Fitting a minibinder to an antirestriction protein

A methionine on a loop of the target, surrounded by binder side chains, was the landmark of this site. The target was an antirestriction protein from the Telluria group, possibly a single domain of it, and the binder was a helical protein of 66 residues. All structures and binding outcomes here were computed, not measured.

Target sequence: METINAHLKQPRGRAAVTATLVTSDLERMECLPRIAGMRCVLLESTIFDTLARICDSYEGGYWHFYNLSNGGFYMAPDSDAAFPLSCENYFEHTVCADTAGIIASASAYSHLSFLSNGKRFATAYHQLSEFIFQHRDAGLIRAALD

Starting binder: MRKLTEEQKAFVREFLENAAEVYPEYAKRLGEAVFLNGGDIPPPESPRQITLLLWLERLYRQYFRN

Folding the sequences together gives this model.
Amino acid sequence: METINAHLKQPRGRAAVTATLVTSDLERMECLPRIAGMRCVLLESTIFDTLARICDSYEGGYWHFYNLSNGGFYMAPDSDAAFPLSCENYFEHTVCADTAGIIASASAYSHLSFLSNGKRFATAYHQLSEFIFQHRDAGLIRAALD
Amino acid sequence: MRKLTEEQKAFVREFLENAAEVYPEYAKRLGEAVFLNGGDIPPPESPRQITLLLWLERLYRQYFRN
């Protein structure tokens, strides 16, 4: 255990990570290529397929895109519906669209980080994890991703 | 499409090879339009085709910038 004279410095990057909704169509077109480069098609598909796999009621639709202040990104369905999730790790919980999107995005990053040249997806996963740590639903999101 | 250098062809080929991991028939048809049919890209038939072409253009501009 740390002694009473330990004065731990706060790690760099402790400042809050903020998410900004990407509103213009032109800026939206820049998001996935920025994160994934040549694999932008694969990233989009993996995110959609992930949500479809863990949420039987998901039927597609429009997604909001969010840039994170640390350079990260996630996307989430534009929906007021509840999303009942059932993951292979036995996580079962109903979440809002924003939380479902964060889970799908982070899961896609984790999966893609194992591909050859997957370092950019590991980076994207860590950037999103900083945002998740501060998130209202952090416990649920971590349980889903575990 | 207009005349491409070998470097430009390699770049487009790499993009299409990555797209083919998800959409093999779609990437094949786009590759045929670019490389085999004199470079005349047919009108896009879906929002997916539009998105793919815009992503290719964006990545191309980024890579060959200056």

That methionine, target Met38, initially met Phe11, Glu14, Phe15 and Asn18 from the binder's first helix and Leu59 from its third. Binder Val22, Tyr23 and Leu52 gathered around target Val41. Binder Trp55 lay against target Met29, Leu32, Pro33, Cys40, Val41 and Glu44, and hydrogen-bonded to the Met29 backbone.

With phenylalanine 11 changed to tyrosine, the binder's hold was predicted to loosen. Phe11 had rested on target Met38, and the mutant could not be placed reliably. The added hydroxyl may have been costly to bury beside a nonpolar side chain.

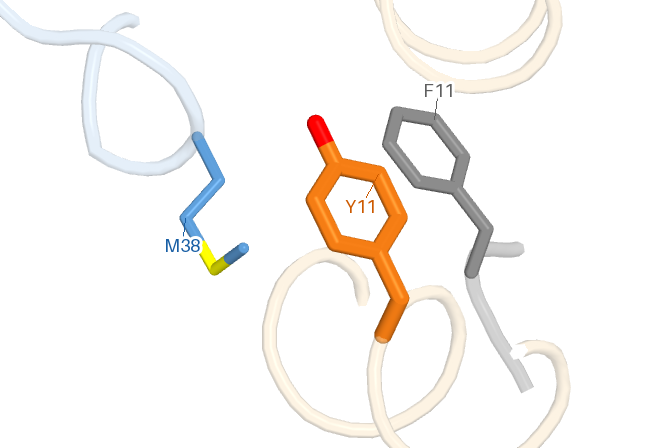
Phenylalanine 11 to tyrosine beside target Met38, with the old side chain gray, the new one orange and target residues blue. Dashes in these pictures mark polar contacts in a single prediction; some don't hold up in repeat predictions, and the text doesn't count them.

Carrying threonine 51 to isoleucine and arginine 58 to glutamine, the binder was about unchanged in predicted binding. Ile51 kept the contact with target Met29. Gln58 still touched target Glu30 but lost the salt bridge to it and the contact with Pro33, so either these mattered little or isoleucine compensated. Ties, like losses, were not carried forward.

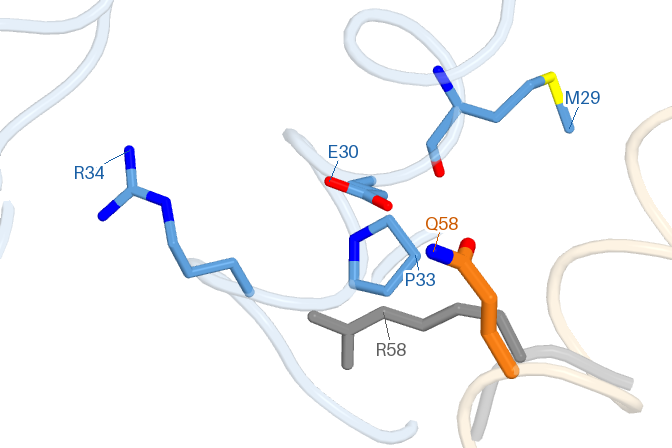
Arginine 58 to glutamine near target Met29, Glu30, Pro33 and Arg34.

Tryptophan 55 to tyrosine with arginine 58 to leucine made the modelled binder neither tighter nor looser than the starting design. Tyr55 kept most of the packing but lost target Glu44 and the hydrogen bond to Met29, while Leu58 only grazed target Met29. A smaller aromatic ring apparently covered this hydrophobic patch adequately.

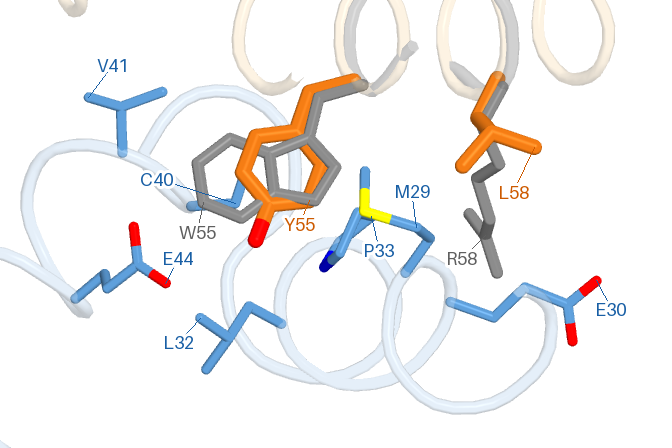
Tryptophan 55 to tyrosine and arginine 58 to leucine near target Met29, Glu30, Pro33 and Glu44.

The next set was phenylalanine 11 to serine, glutamate 14 to leucine, leucine 54 to aspartate and leucine 59 to lysine; in prediction it fell far short of the starting design. No dependable binding arrangement emerged. Three hydrophobic side chains facing target Met38 or Met29 had become polar or charged, a plausible cause, though none could be blamed individually.

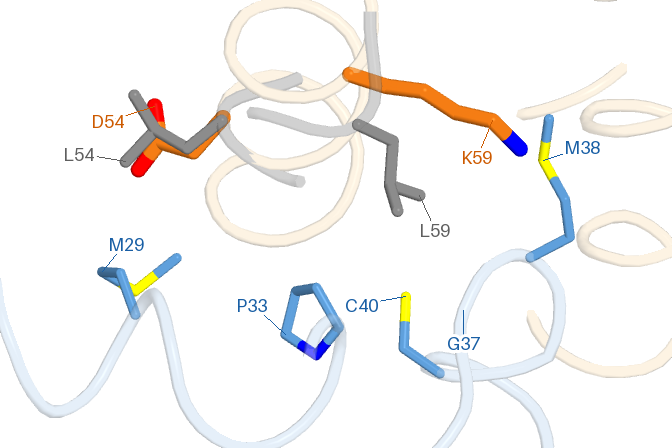
Leucine 59 to lysine and leucine 54 to aspartate, laid onto the earlier design's pose, near target Met29, Pro33 and Met38.

Carrying lysine 28 to arginine and arginine 58 to tyrosine, the computed complex appeared more stable than the starting one. Binder position 28, in the second helix, made no lasting target contact in either form. Tyr58 gave up the salt bridge but lay against target Glu30 and Pro33. Aromatic rings often pack well on proline, making tyrosine the likelier contributor. Both substitutions entered the best design so far.

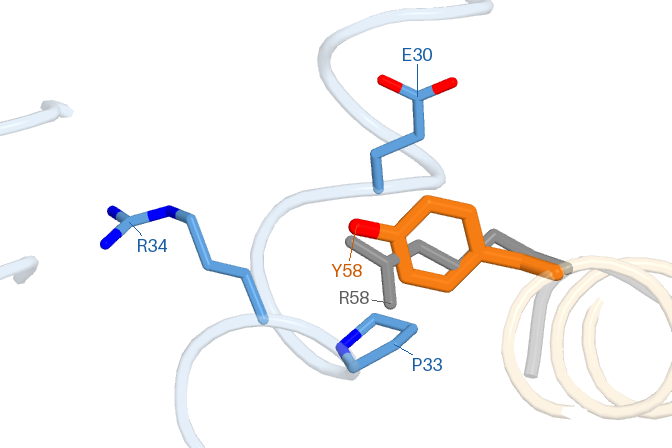
Arginine 58 to tyrosine near target Glu30, Pro33 and Arg34.

With tyrosine 26 to phenylalanine, threonine 51 to glutamine, tryptophan 55 to tyrosine and tyrosine 58 to phenylalanine, the hold was predicted to loosen relative to that new best. Phe26 stayed clear of the target, Gln51 brushed target Met29 and Glu44, and Phe58 kept tyrosine's partners. Tyr55 lost target Met29 but hydrogen-bonded to Glu44. These shifts did not single out a cause.

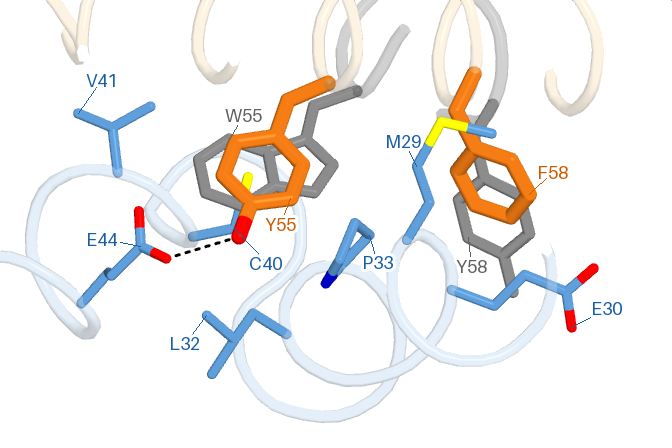
Tryptophan 55 to tyrosine and tyrosine 58 to phenylalanine near target Met29, Glu30, Pro33 and Glu44.

Carrying arginine 48 to glutamate and leucine 59 to tyrosine, the binder was impaired in predicted binding. Position 48 had no persistent contact on either side of this change. Tyr59 gained hydrogen bonds to the backbone of target Pro33 and Gly37 and reached Cys40, but left Met38. The new bonds may not have repaid the lost packing, or the charge reversal may have suited the acidic target helix poorly.

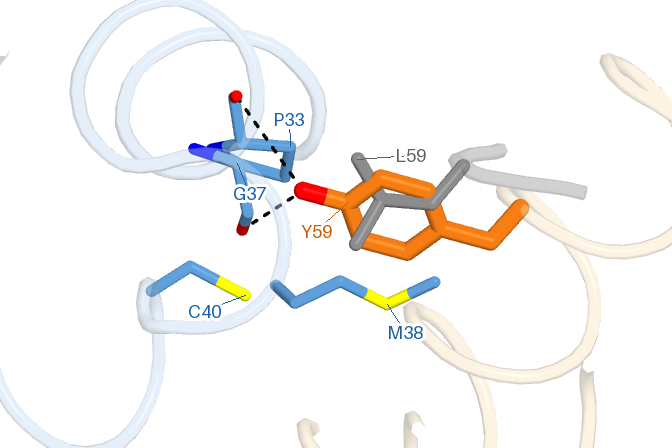
Leucine 59 to tyrosine near target Pro33, Gly37, Met38 and Cys40.

Tryptophan 55 to tyrosine alone was predicted to make the binder neither tighter nor looser than the best design so far. The ring again lost the hydrogen bond to target Met29 and the contact with Glu44, and binder Leu59 slipped off target Gly37. This suggested that hydrophobic coverage mattered more than that bond. Tryptophan stayed.

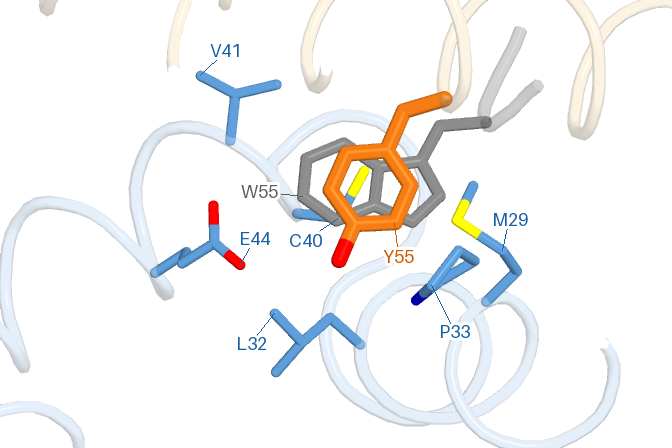
Tryptophan 55 to tyrosine among target Met29, Leu32, Pro33, Cys40, Val41 and Glu44.

The next substitution was glutamate 14 to methionine; its computed standing roughly matched the best design so far. Both side chains leaned on target Met38, so glutamate's carbon stem probably already supplied the useful packing. Glu14 remained.

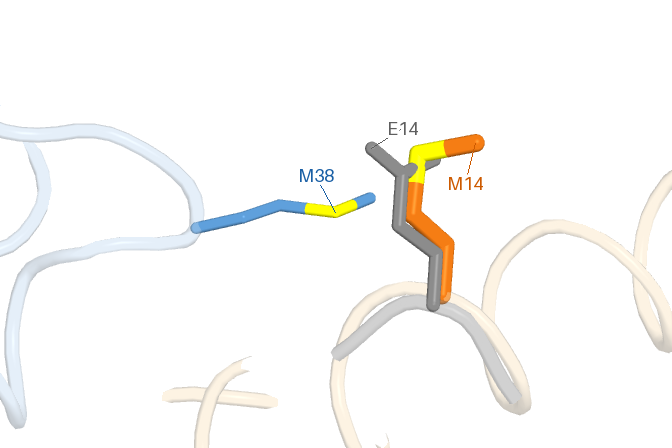
Glutamate 14 to methionine beside target Met38.

Carrying asparagine 18 to phenylalanine, valine 22 to leucine, threonine 51 to isoleucine and tyrosine 58 to arginine, the modelled complex appeared far less stable than the best design so far. Asn18 had touched target Met38, and Val22 had nestled among target Val41, Leu42 and Ser45. Larger residues there may have crowded the interface just as the Tyr58 ring was removed, but the mutant's placement was too uncertain to tell.

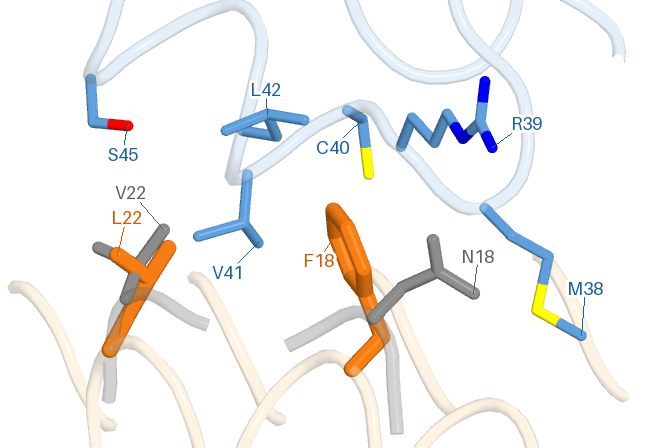
Asparagine 18 to phenylalanine and valine 22 to leucine near target Met38, Arg39, Val41, Leu42 and Ser45.

Once tyrosine 23 was changed to phenylalanine, the binder's hold was predicted to tighten. This loop residue met target Val41 before and after, and binder Leu59 lost target Gly37, so no added contact explained the gain. Removing a hydroxyl beside nonpolar valine plausibly made the ring easier to bury. This mutant became the best design so far.

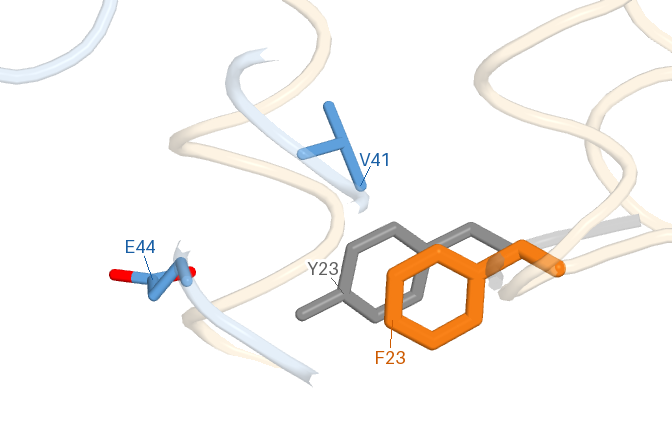
Tyrosine 23 to phenylalanine near target Val41 and Glu44.

Carrying asparagine 18 to aspartate and tryptophan 55 to isoleucine, the binder was severely impaired in predicted binding. It found no convincing position on the target. Asn18 had by now been hydrogen-bonding to target Arg39, and Trp55 had spanned the hydrophobic patch. Aspartate lacks the amide's hydrogen-bond donor and isoleucine lacks a broad ring, so either could have been responsible.

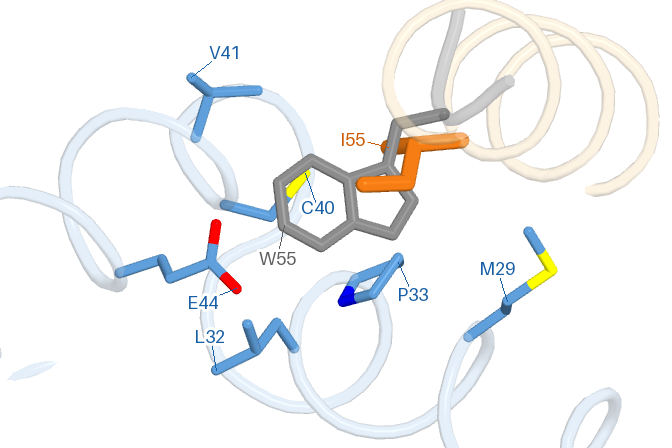
Tryptophan 55 to isoleucine among target Met29, Leu32, Pro33, Cys40, Val41 and Glu44.

Phenylalanine 11 to tryptophan with valine 22 to isoleucine gave a far looser binder, in prediction, than the best design so far. Trp11 still touched target Met38, but Ile22 lost target Leu42. Binder Leu52 also left target Val41, while binder Leu59 regained target Gly37. Extra bulk on the first helix may have shifted how the binder sat.

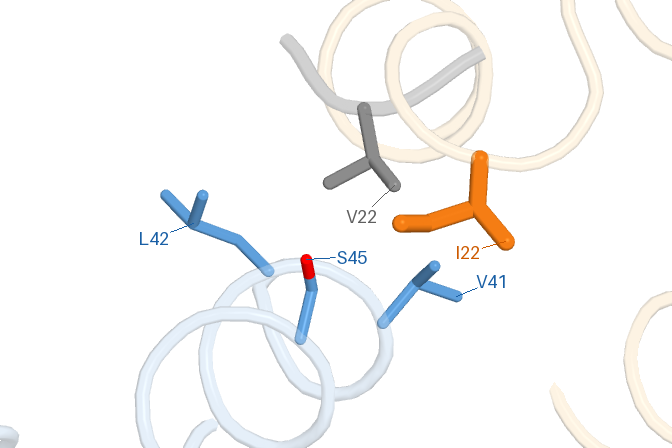
Valine 22 to isoleucine near target Val41, Leu42 and Ser45.

Asparagine 18 to methionine came next; it greatly underperformed the best design so far in predicted binding. Met18 still lay against target Met38 and Arg39, and binder Leu59 picked up target Gly37, but the hydrogen bond to Arg39 disappeared. As a lone substitution, it suggested that packing could not replace a small polar amide here.

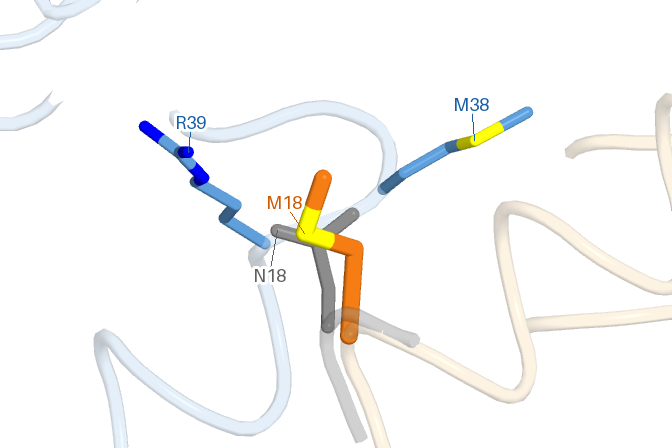
Asparagine 18 to methionine beside target Met38 and Arg39.

Carrying tyrosine 58 to leucine, the computed complex appeared less stable than the best design so far. Leucine kept target Glu30 and Pro33 but missed Met29, which tyrosine had also reached in this design. The longer, flat ring probably covered that surface better.

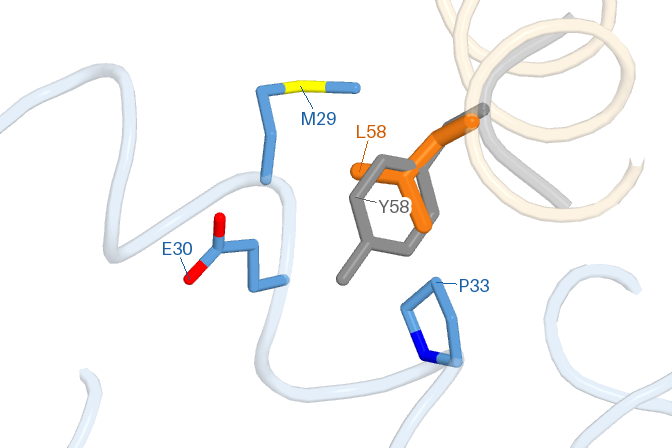
Tyrosine 58 to leucine near target Met29, Glu30 and Pro33.

With threonine 51 to asparagine, leucine 52 to methionine, tryptophan 55 to tyrosine and tyrosine 60 to phenylalanine present, the hold was predicted to tighten. Thr51 had lacked a steady partner, whereas Asn51 and Tyr55 both hydrogen-bonded to target Glu44. Tyr55 gave up target Val41 and the bond to Met29, but binder Met52 kept contact with that valine and binder Ala19 joined it. Position 60 remained off the interface. Since Tyr55 alone had been neutral, paired donors to the carboxylate offered a plausible but unproven explanation. All four substitutions were kept.

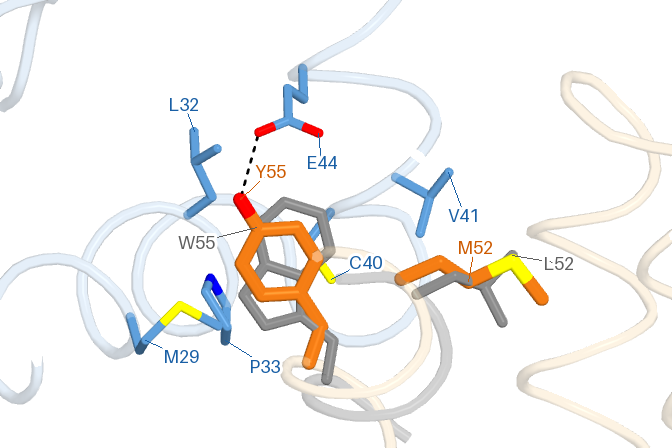
Tryptophan 55 to tyrosine and leucine 52 to methionine near target Met29, Pro33, Val41 and Glu44.

Carrying valine 22 to leucine and leucine 54 to isoleucine, the binder was greatly impaired in predicted binding against that design. Leu22 kept target Val41, Leu42 and Ser45, and Ile54 kept target Met29. However, binder Ala19 and Phe23 lost target Val41, and Tyr55 lost its hydrogen bond to target Glu44. New contacts from Tyr55 to target Val41 and Tyr58 to target Met29 apparently did not compensate. Modest changes in shape seemed to have disturbed the wider fit.

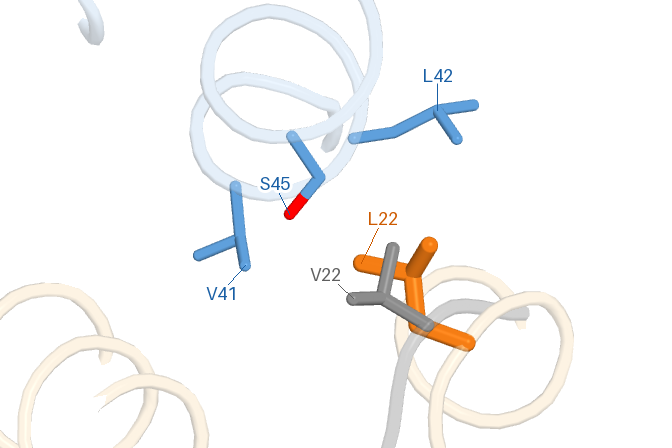
Valine 22 to leucine near target Val41, Leu42 and Ser45.

The best design overall carried Phe23, Arg28, Asn51, Met52, Tyr55, Tyr58 and Phe60. It was predicted to bind far better than the start, with a confidently modelled interface.

Final binder: MRKLTEEQKAFVREFLENAAEVFPEYARRLGEAVFLNGGDIPPPESPRQINMLLYLEYLFRQYFRN

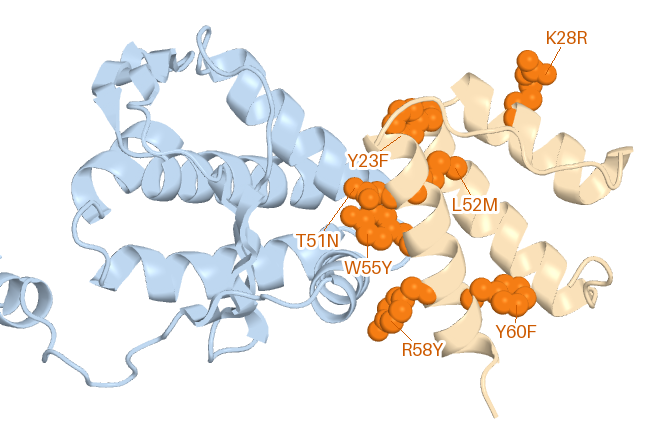
The final complex, with the target pale blue, the binder pale orange and side chains that differ from the start as orange spheres.

The predictions favored a binder that enclosed target Met38 with Phe11, Phe15 and either glutamate or methionine at position 14, while Asn18 hydrogen-bonded to target Arg39. Around target Val41 they favored nonpolar Ala19, Val22, Phe23 and Met52. On the third helix they favored an aromatic ring at position 55, tyrosine at 58 and leucines at 54 and 59, together covering target Met29 and Pro33. In the best combination, Asn51 and Tyr55 bonded to target Glu44, and Arg48 formed a salt bridge with target Asp49.

They disfavored replacing Asn18, adding a hydroxyl at binder position 11 or 23, and exchanging Tyr58 for leucine. Enlarging Val22, removing the ring at 55 and putting charges at 54 and 59 also looked best avoided, although each was tested only alongside other substitutions.